The starting design is an 87-residue minibinder modelled against a DUF3194 domain-containing protein from Methanobrevibacter.

Target: MKKLKNLSQEDLDDISEYFSSIVNDSILYNIPSKEISDLDVKIEVSYENGKLDVDIDVDIELDEFSDAKDEFLEIAISEAYSKLDILIDSNYRE

Starting design: NNFITEITRESGEAPNGGPHVLHVRNRNPELELTKEILRILIREAEERGDYRLAAYYRRMLERMEAPTRVRRRVRISFDGTEAEPLN

The predicted pose of the binder on its target:
């Protein structure tokens, strides 16, 4: 596994935007959008000492009749992480 | 998707060292419309003195405004120089 490139501010913005997009897509794939009243995704990206840290905080408000469970959100985040891992390895390693 | 999306970006403008925060909020306009309709029905029922019906609509609105919430916080780290830990 190769080292991360030196990441610019633009790179961090691009990573956060990409991850936000794939998190939203993965949630909507796993939970029907009509059952979601509010979807709040907060992503914090930092890069220090050659280490990229991505913090994600997802808060979903489901309507009263939704059958969605915590496990569906966990699956959605795991799928999004897999895609982010591929992006990092393809574009942001030396 | 039927969401109204709001995006807020917060960064300290520090080169390469500061955290970058992206906050994306998606709201479902159809469910928001339903809440507004309930508020109208409550007002109309109260204006004609039908307080039992108004209370019924208030309970429905309260359930919609305090729905099931599912929250997950995760930290993901990428480090090409980190040695594998010995356990």
């Amino acid at each position: 596994m190769k080292k991360l490139k030196n990441l610019s501010q633009e790179d961090l913005d691009d990573i956060s935007e990409y991850f936000s997009s794939i998190v939203n897509d993965s949630i909507l794939y796993n939970i029907p959008s009509k059952e979601i009243s509010d979807l709040d995704v907060k992503i914090e990206v930092s890069y220090e000492n050659g280490k990229l840290d991505v913090d994600i905080d997802v808060d979903i408000e489901l309507d009263e009749f939704s059958d969605a469970k915590d496990e569906f959100l966990e699956i959605a985040i795991s799928e999004a992480y897999s895609k982010l891992d591929i992006l990092i390895d393809s574009n942001y390693r030396e | 998707n039927n969401f109204i999306t709001e995006i807020t970006r917060e960064s300290g403008e520090a080169p390469n060292g500061g955290p970058h925060v992206l906050h994306v909020r998606n709201r479902n306009p159809e469910l928001e419309l339903t809440k507004e309709i309930l508020r109208i029905l409550i007002r109309e029922a109260e204006e004609r003195g039908d307080y039992r019906l108004a209370a019924y609509y208030r309970r429905m609105l309260e359930r919609m405004e305090a729905p099931t919430r599912v929250r997950r916080r995760v930290r993901i780290s990428f480090d090409g120089t980190e040695a594998e830990p010995l356990n």

The binder pairs with both edges of a target β-hairpin. Its second strand follows target Ser37 to Val45, and its arginine-rich third strand follows the acidic stretch from target Leu52 to Leu62. All structures and effects here come from computational prediction, not measurement.

## Variant 1: His20→Lys/Arg73→Asn

Binder His20, in the second strand, touches target Gln9 and Leu12 and hydrogen-bonds to Asp13; binder Arg73, in the third, pairs with target Asp57. In a word, predicted binding is worse. No reliable pose emerges to show which mutation is responsible, and the start remains the working design.

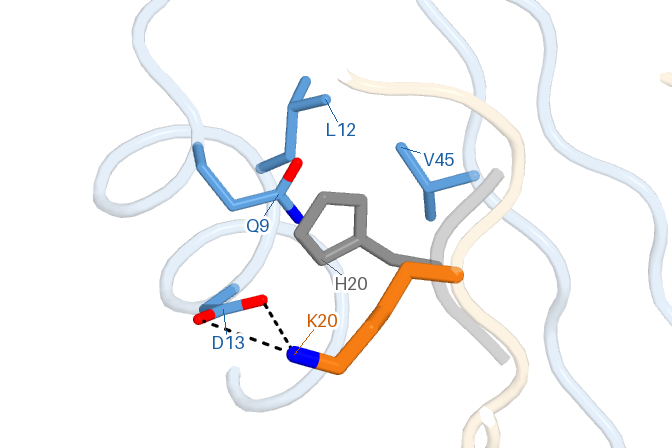
His20→Lys near target Gln9, Leu12 and Asp13, with the old side chain gray, the new one orange and target residues blue. In every panel, a dashed line is a polar contact in that particular model; the discussion ignores those that don't recur across predictions.

## Variant 2: Pro67→Lys

Binder Pro67, just before the third strand, rests against target Glu61. In this variant, the modelled interaction is preserved. Lysine adds a salt bridge to Glu61, perhaps too exposed to matter, and is not kept.

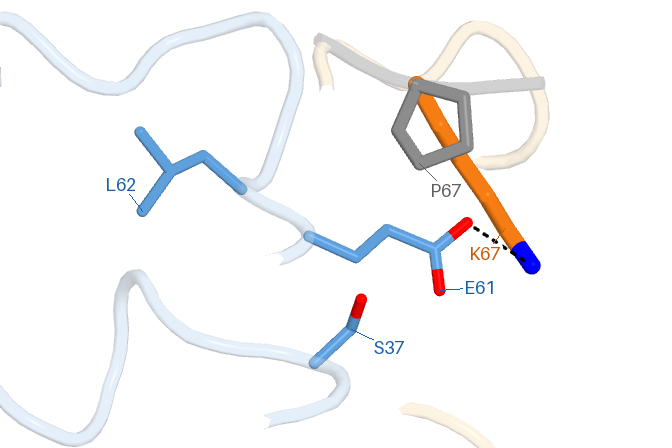
Pro67→Lys with target Ser37, Glu61 and Leu62.

## Variant 3: Arg72→Lys/Ile76→Met

On the binder's third strand, Arg72 forms a salt bridge with target Glu74, and Ile76 touches target Tyr81. The pair seems to leave predicted affinity where it was. Both contacts survive, as befits conservative replacements, and neither mutation is adopted.

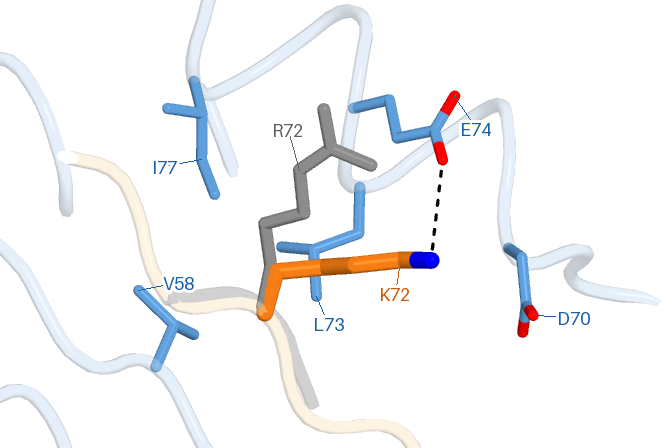
Arg72→Lys with target Asp70, Leu73, Glu74 and Ile77.

## Variant 4: Asp79→Gly

Binder loop residue Asp79 leans on target Lys51. Computed binding comes out level with the working design, which stands. Glycine only grazes the target, suggesting that the lysine contact contributes little.

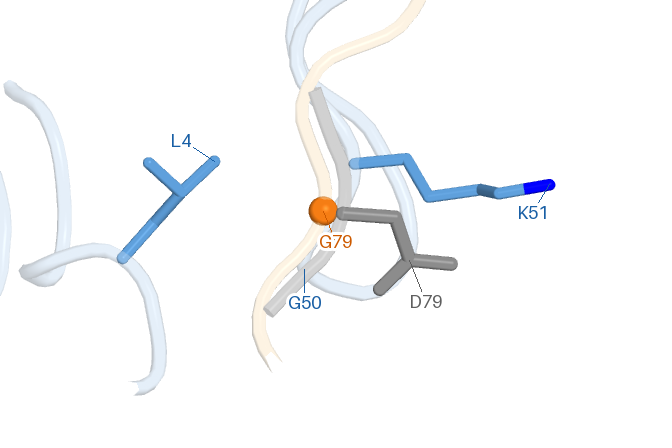
Asp79→Gly with target Leu4, Gly50 and Lys51.

## Variant 5: Asn26→Val

Binder Asn26, in the second strand, hydrogen-bonds to target Asn24 and pairs with the backbone of target Leu39. The prediction, in a word, is worse, and valine is dropped. Losing the polar amide may be the cause, but there is no dependable pose to check.

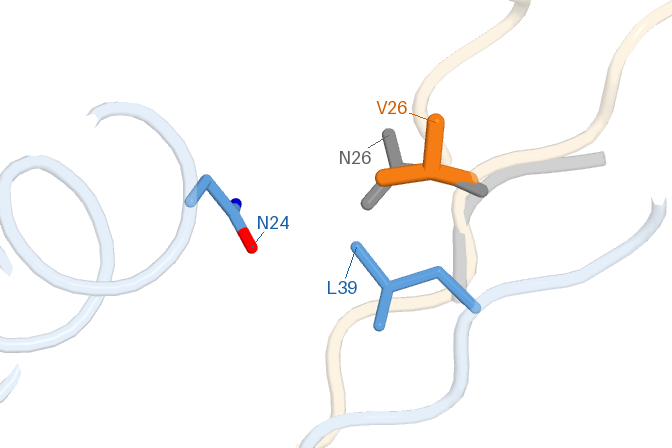
Asn26→Val with target Asn24 and Leu39.

## Variant 6: His20→Asn/Arg75→Glu

Binder His20 hydrogen-bonds to target Asp13, while binder Arg75 forms a salt bridge with target Asp55. The predicted interaction holds in this variant. Asparagine retains the Asp13 bond, which may explain its tolerance, and glutamate puts a like charge beside Asp55 without evident net cost. Neither is kept.

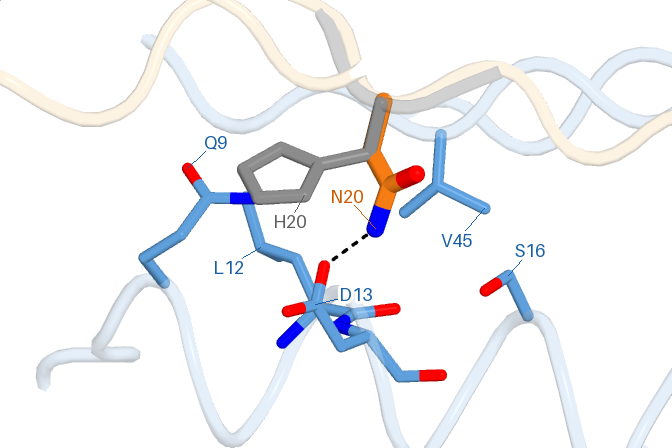
His20→Asn with target Asp13, Ser16 and Val45.

## Variant 7: Thr68→Arg

Binder Thr68 opens the third strand, making only a backbone pairing with target Leu62. Predicted affinity appears higher with arginine, which joins the working design. It keeps that pairing, hydrogen-bonds to the backbone of target Ala68 and forms a salt bridge with target Asp70. Its length and charge probably reach partners that threonine cannot.

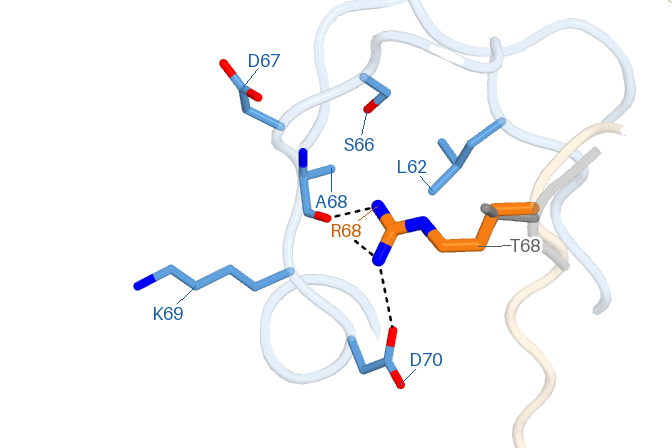
Thr68→Arg with target Leu62, Ala68 and Asp70.

## Variant 8: His23→Glu

Binder His23, in the second strand, hydrogen-bonds to target Asp40 and touches target Lys42. For modelled binding, the result is parity, so histidine stays. Glutamate loses the hydrogen bond, though nearby Lys42 may offset its repulsion from Asp40.

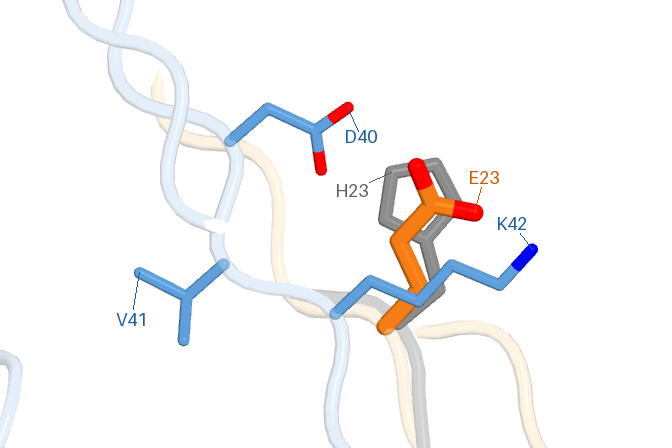
His23→Glu with target Asp40 and Lys42.

## Variant 9: Pro19→Tyr

Binder Pro19 lies early in the second strand, against target Glu44. One word sums up the prediction: better. Tyrosine, now carried forward, rests on target Ser46, while binder Gly18 and Asn16 gain backbone bonds to target Tyr47 and Asn49, respectively. Proline suits strands poorly, so its removal likely lets the pairing extend, outweighing losses such as binder Arg9's salt bridge to target Asp13.

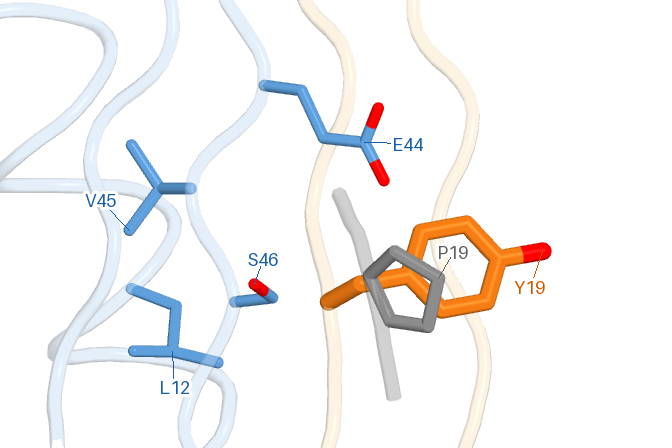
Pro19→Tyr with target Glu44, Val45 and Ser46.

## Variant 10: Val24→Ala

Binder Val24 pairs with target Val41 through its backbone. With alanine, the computed interaction is maintained. The pairing persists, apparently without needing a branched side chain. The working design keeps valine.

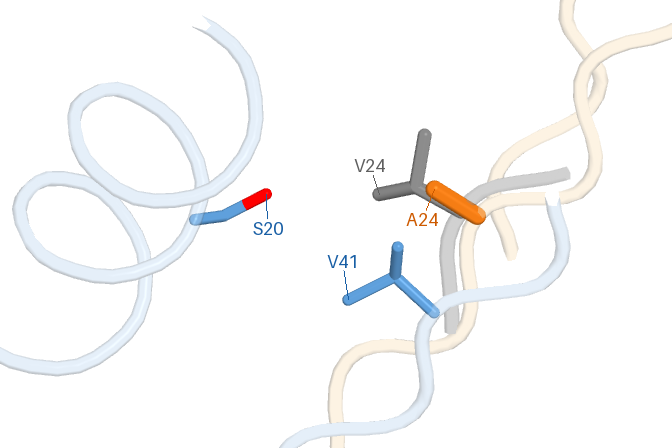
Val24→Ala with target Ser20 and Val41.

## Variant 11: Ile76→Met

Binder Ile76, now mutated alone, touches target Tyr81 and pairs with target Val54. Expected affinity seems unchanged. Methionine, similarly hydrophobic, reproduces both contacts and is not adopted.

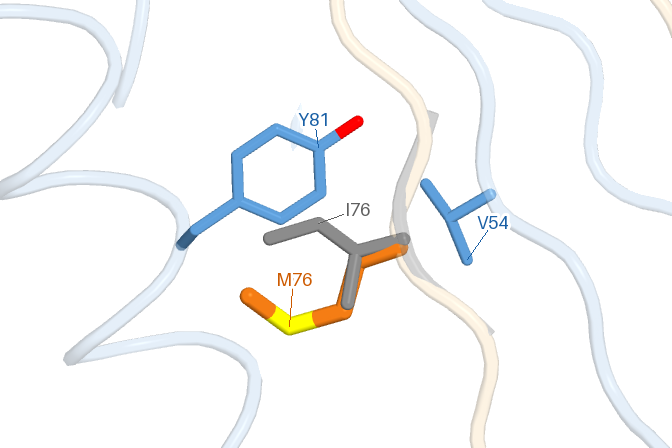
Ile76→Met with target Val54 and Tyr81.

## Variant 12: Asn26→Gln/Phe78→Asp

Binder Asn26 pairs with target Leu39. Binder Phe78, in the loop after the third strand, nestles among target Leu52, Val54, Leu84, Asp85 and Ile88. Predicted binding shows a gain over the working design, and both mutations are kept.

Gln26 retains the backbone pairing, but Asp78 leaves the largely hydrophobic pocket to touch target Lys3 and hydrogen-bond to the backbone of target Leu4. The third strand slips by two residues: binder Arg68 now pairs with target Ile60 instead of Leu62, and binder Ile76 with target Leu52 instead of Val54. Binder Leu31 also gains contact with target Asp63. This new register may fit better overall, although neither mutation can be credited alone.

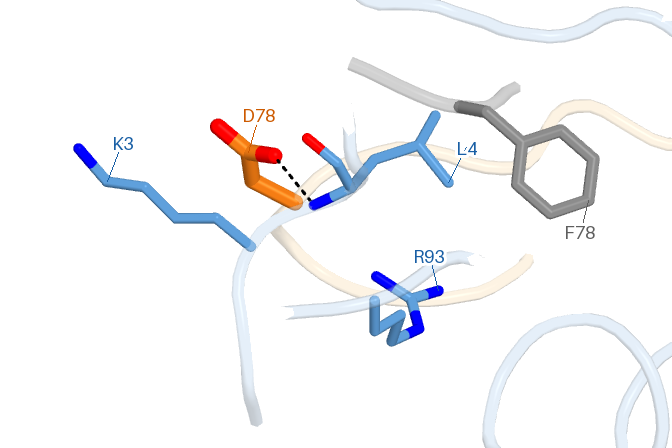
Phe78→Asp with target Lys3, Leu4 and Arg93, the old binder laid onto the new pose.

## Variant 13: Ile76→Trp/Asp78→Ser

Binder Ile76 now touches target Leu52 and Ile88, while binder Asp78 meets target Lys3 and Leu4. In a word, the predicted effect is neutral. Tryptophan spreads across the pocket and hydrogen-bonds to target Asp85; serine keeps the Leu4 bond but loses Lys3, and binder Thr81 no longer rests on Asp85. Gains and losses may cancel, and neither mutation is retained.

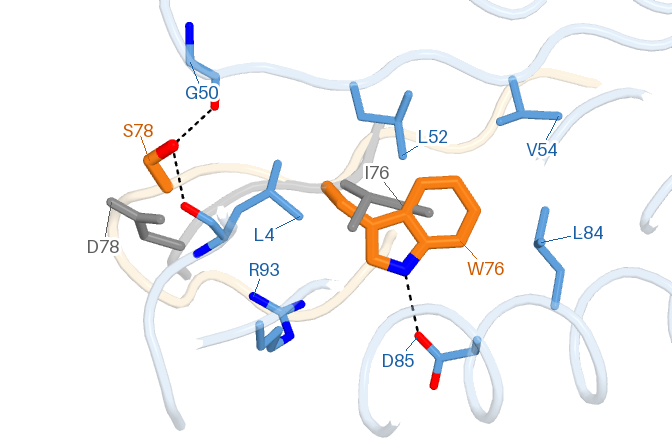
Ile76→Trp/Asp78→Ser with target Leu4, Leu52, Leu84 and Asp85.

## Variant 14: Val74→Trp

Binder Val74, in the third strand, lies against target Tyr81. The modelled interaction is preserved in this variant, so valine stays. Tryptophan also reaches target Asp85, but binder Thr81 loses its packing there, possibly an even exchange.

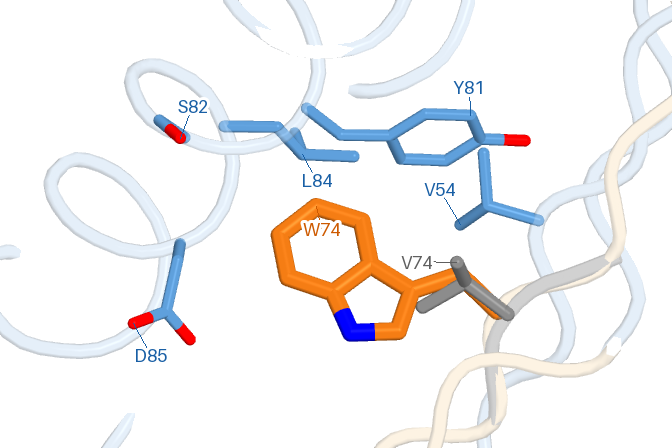
Val74→Trp with target Val54, Tyr81 and Asp85.

## Variant 15: Asp78→Tyr

Binder Asp78 contacts Lys3 and Leu4 near the target's N-terminus. Tyrosine seems to leave predicted affinity lower and is rejected. Its ring enters the pocket that phenylalanine occupied, and the pose shifts, returning binder Arg68 to target Leu62 and parting binder Leu31 from target Asp63. An aromatic residue here probably anchors the earlier register, gaining local packing at the expense of the wider interface.

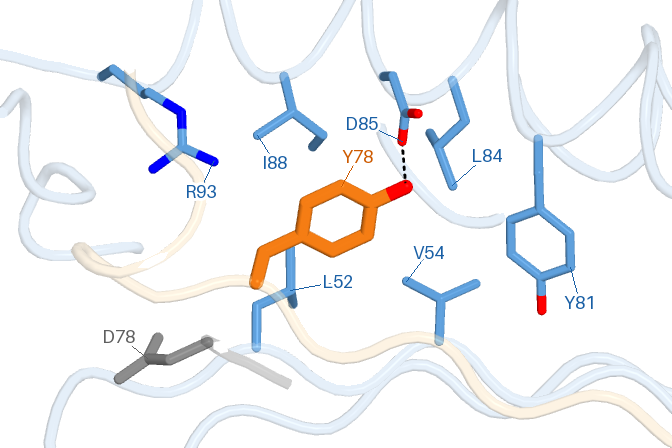
Asp78→Tyr with target Leu52, Val54, Asp85 and Ile88, the old binder laid onto the new pose.

## Variant 16: Val24→Leu

Binder Val24 still makes only its backbone pairing with target Val41. Computed binding is on a par with the working design, which is unchanged. Leucine reaches target Asn24, but side-chain size appears to matter little here, from alanine to leucine.

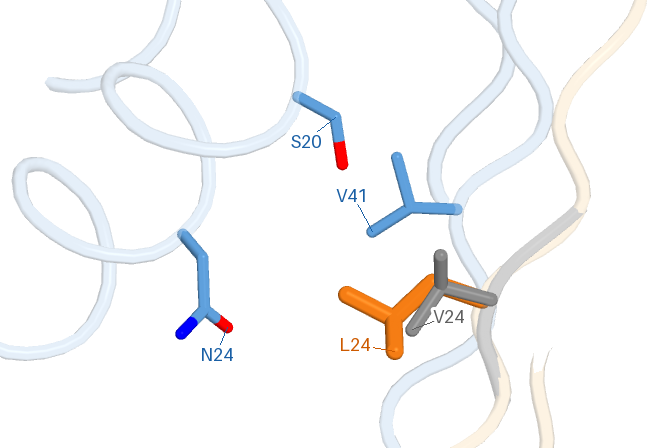
Val24→Leu with target Ser20, Asn24 and Val41.

## Variant 17: Arg27→Lys/Asp79→Gly

Binder Arg27, in the second strand, touches target Asp38, and binder Asp79 brushes target Met1. The one-word prediction is neutral, and neither mutation is kept. Glycine has no lasting contact. Binder Lys27 and Lys35 gain salt bridges to Asp38 as binder Arg25 loses its own, suggesting that the acid merely changes partners.

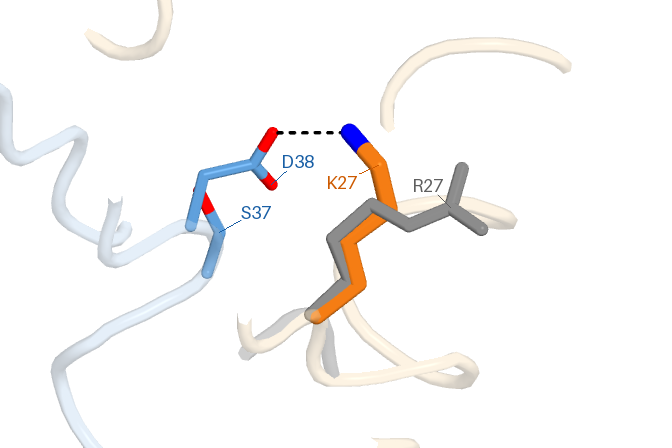
Arg27→Lys with target Ser37 and Asp38.

## The resulting design

Variant 12 is the best overall, carrying Pro19→Tyr/Asn26→Gln/Thr68→Arg/Phe78→Asp. Its predicted binding is far better than the starting design's, and its interface is modelled with confidence.

Final design: NNFITEITRESGEAPNGGYHVLHVRQRNPELELTKEILRILIREAEERGDYRLAAYYRRMLERMEAPRRVRRRVRISDDGTEAEPLN

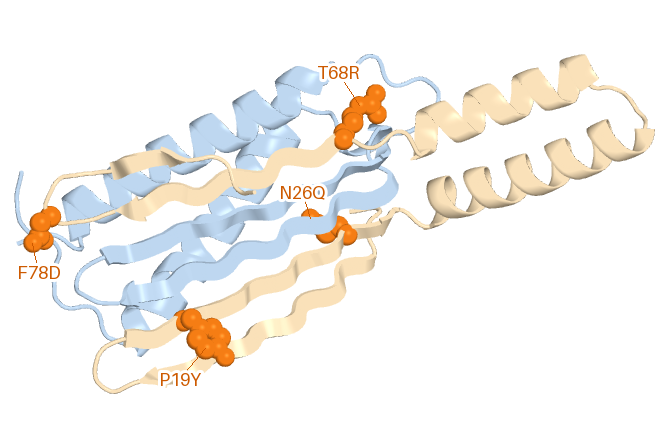
The final complex, with the target pale blue, the binder pale orange and side chains that differ from the start as orange spheres.

## What this target wants

The predictions favor backbone pairing along both edges of the target hairpin, through binder residues 18 to 28 and 68 to 76. They prefer tyrosine to strand-breaking proline at binder position 19, and a long, positive side chain at 68 that reaches target Asp70. Other third-strand arginines complement the target's acids, though extra salt bridges do not reliably help.

The favored binder has hydrophobic residues at 70, 74 and 76 against the target helix bearing Ile77, Tyr81 and Ile88, with no predicted advantage for the variants carrying tryptophan at 74 or 76. At binder position 26 the models favor an amide, and at 78 a small polar residue: aspartate, or serine when accompanied by Trp76. They argue against valine at 26, lysine at 20 combined with asparagine at 73, and an aromatic ring at 78, however well it fills the pocket.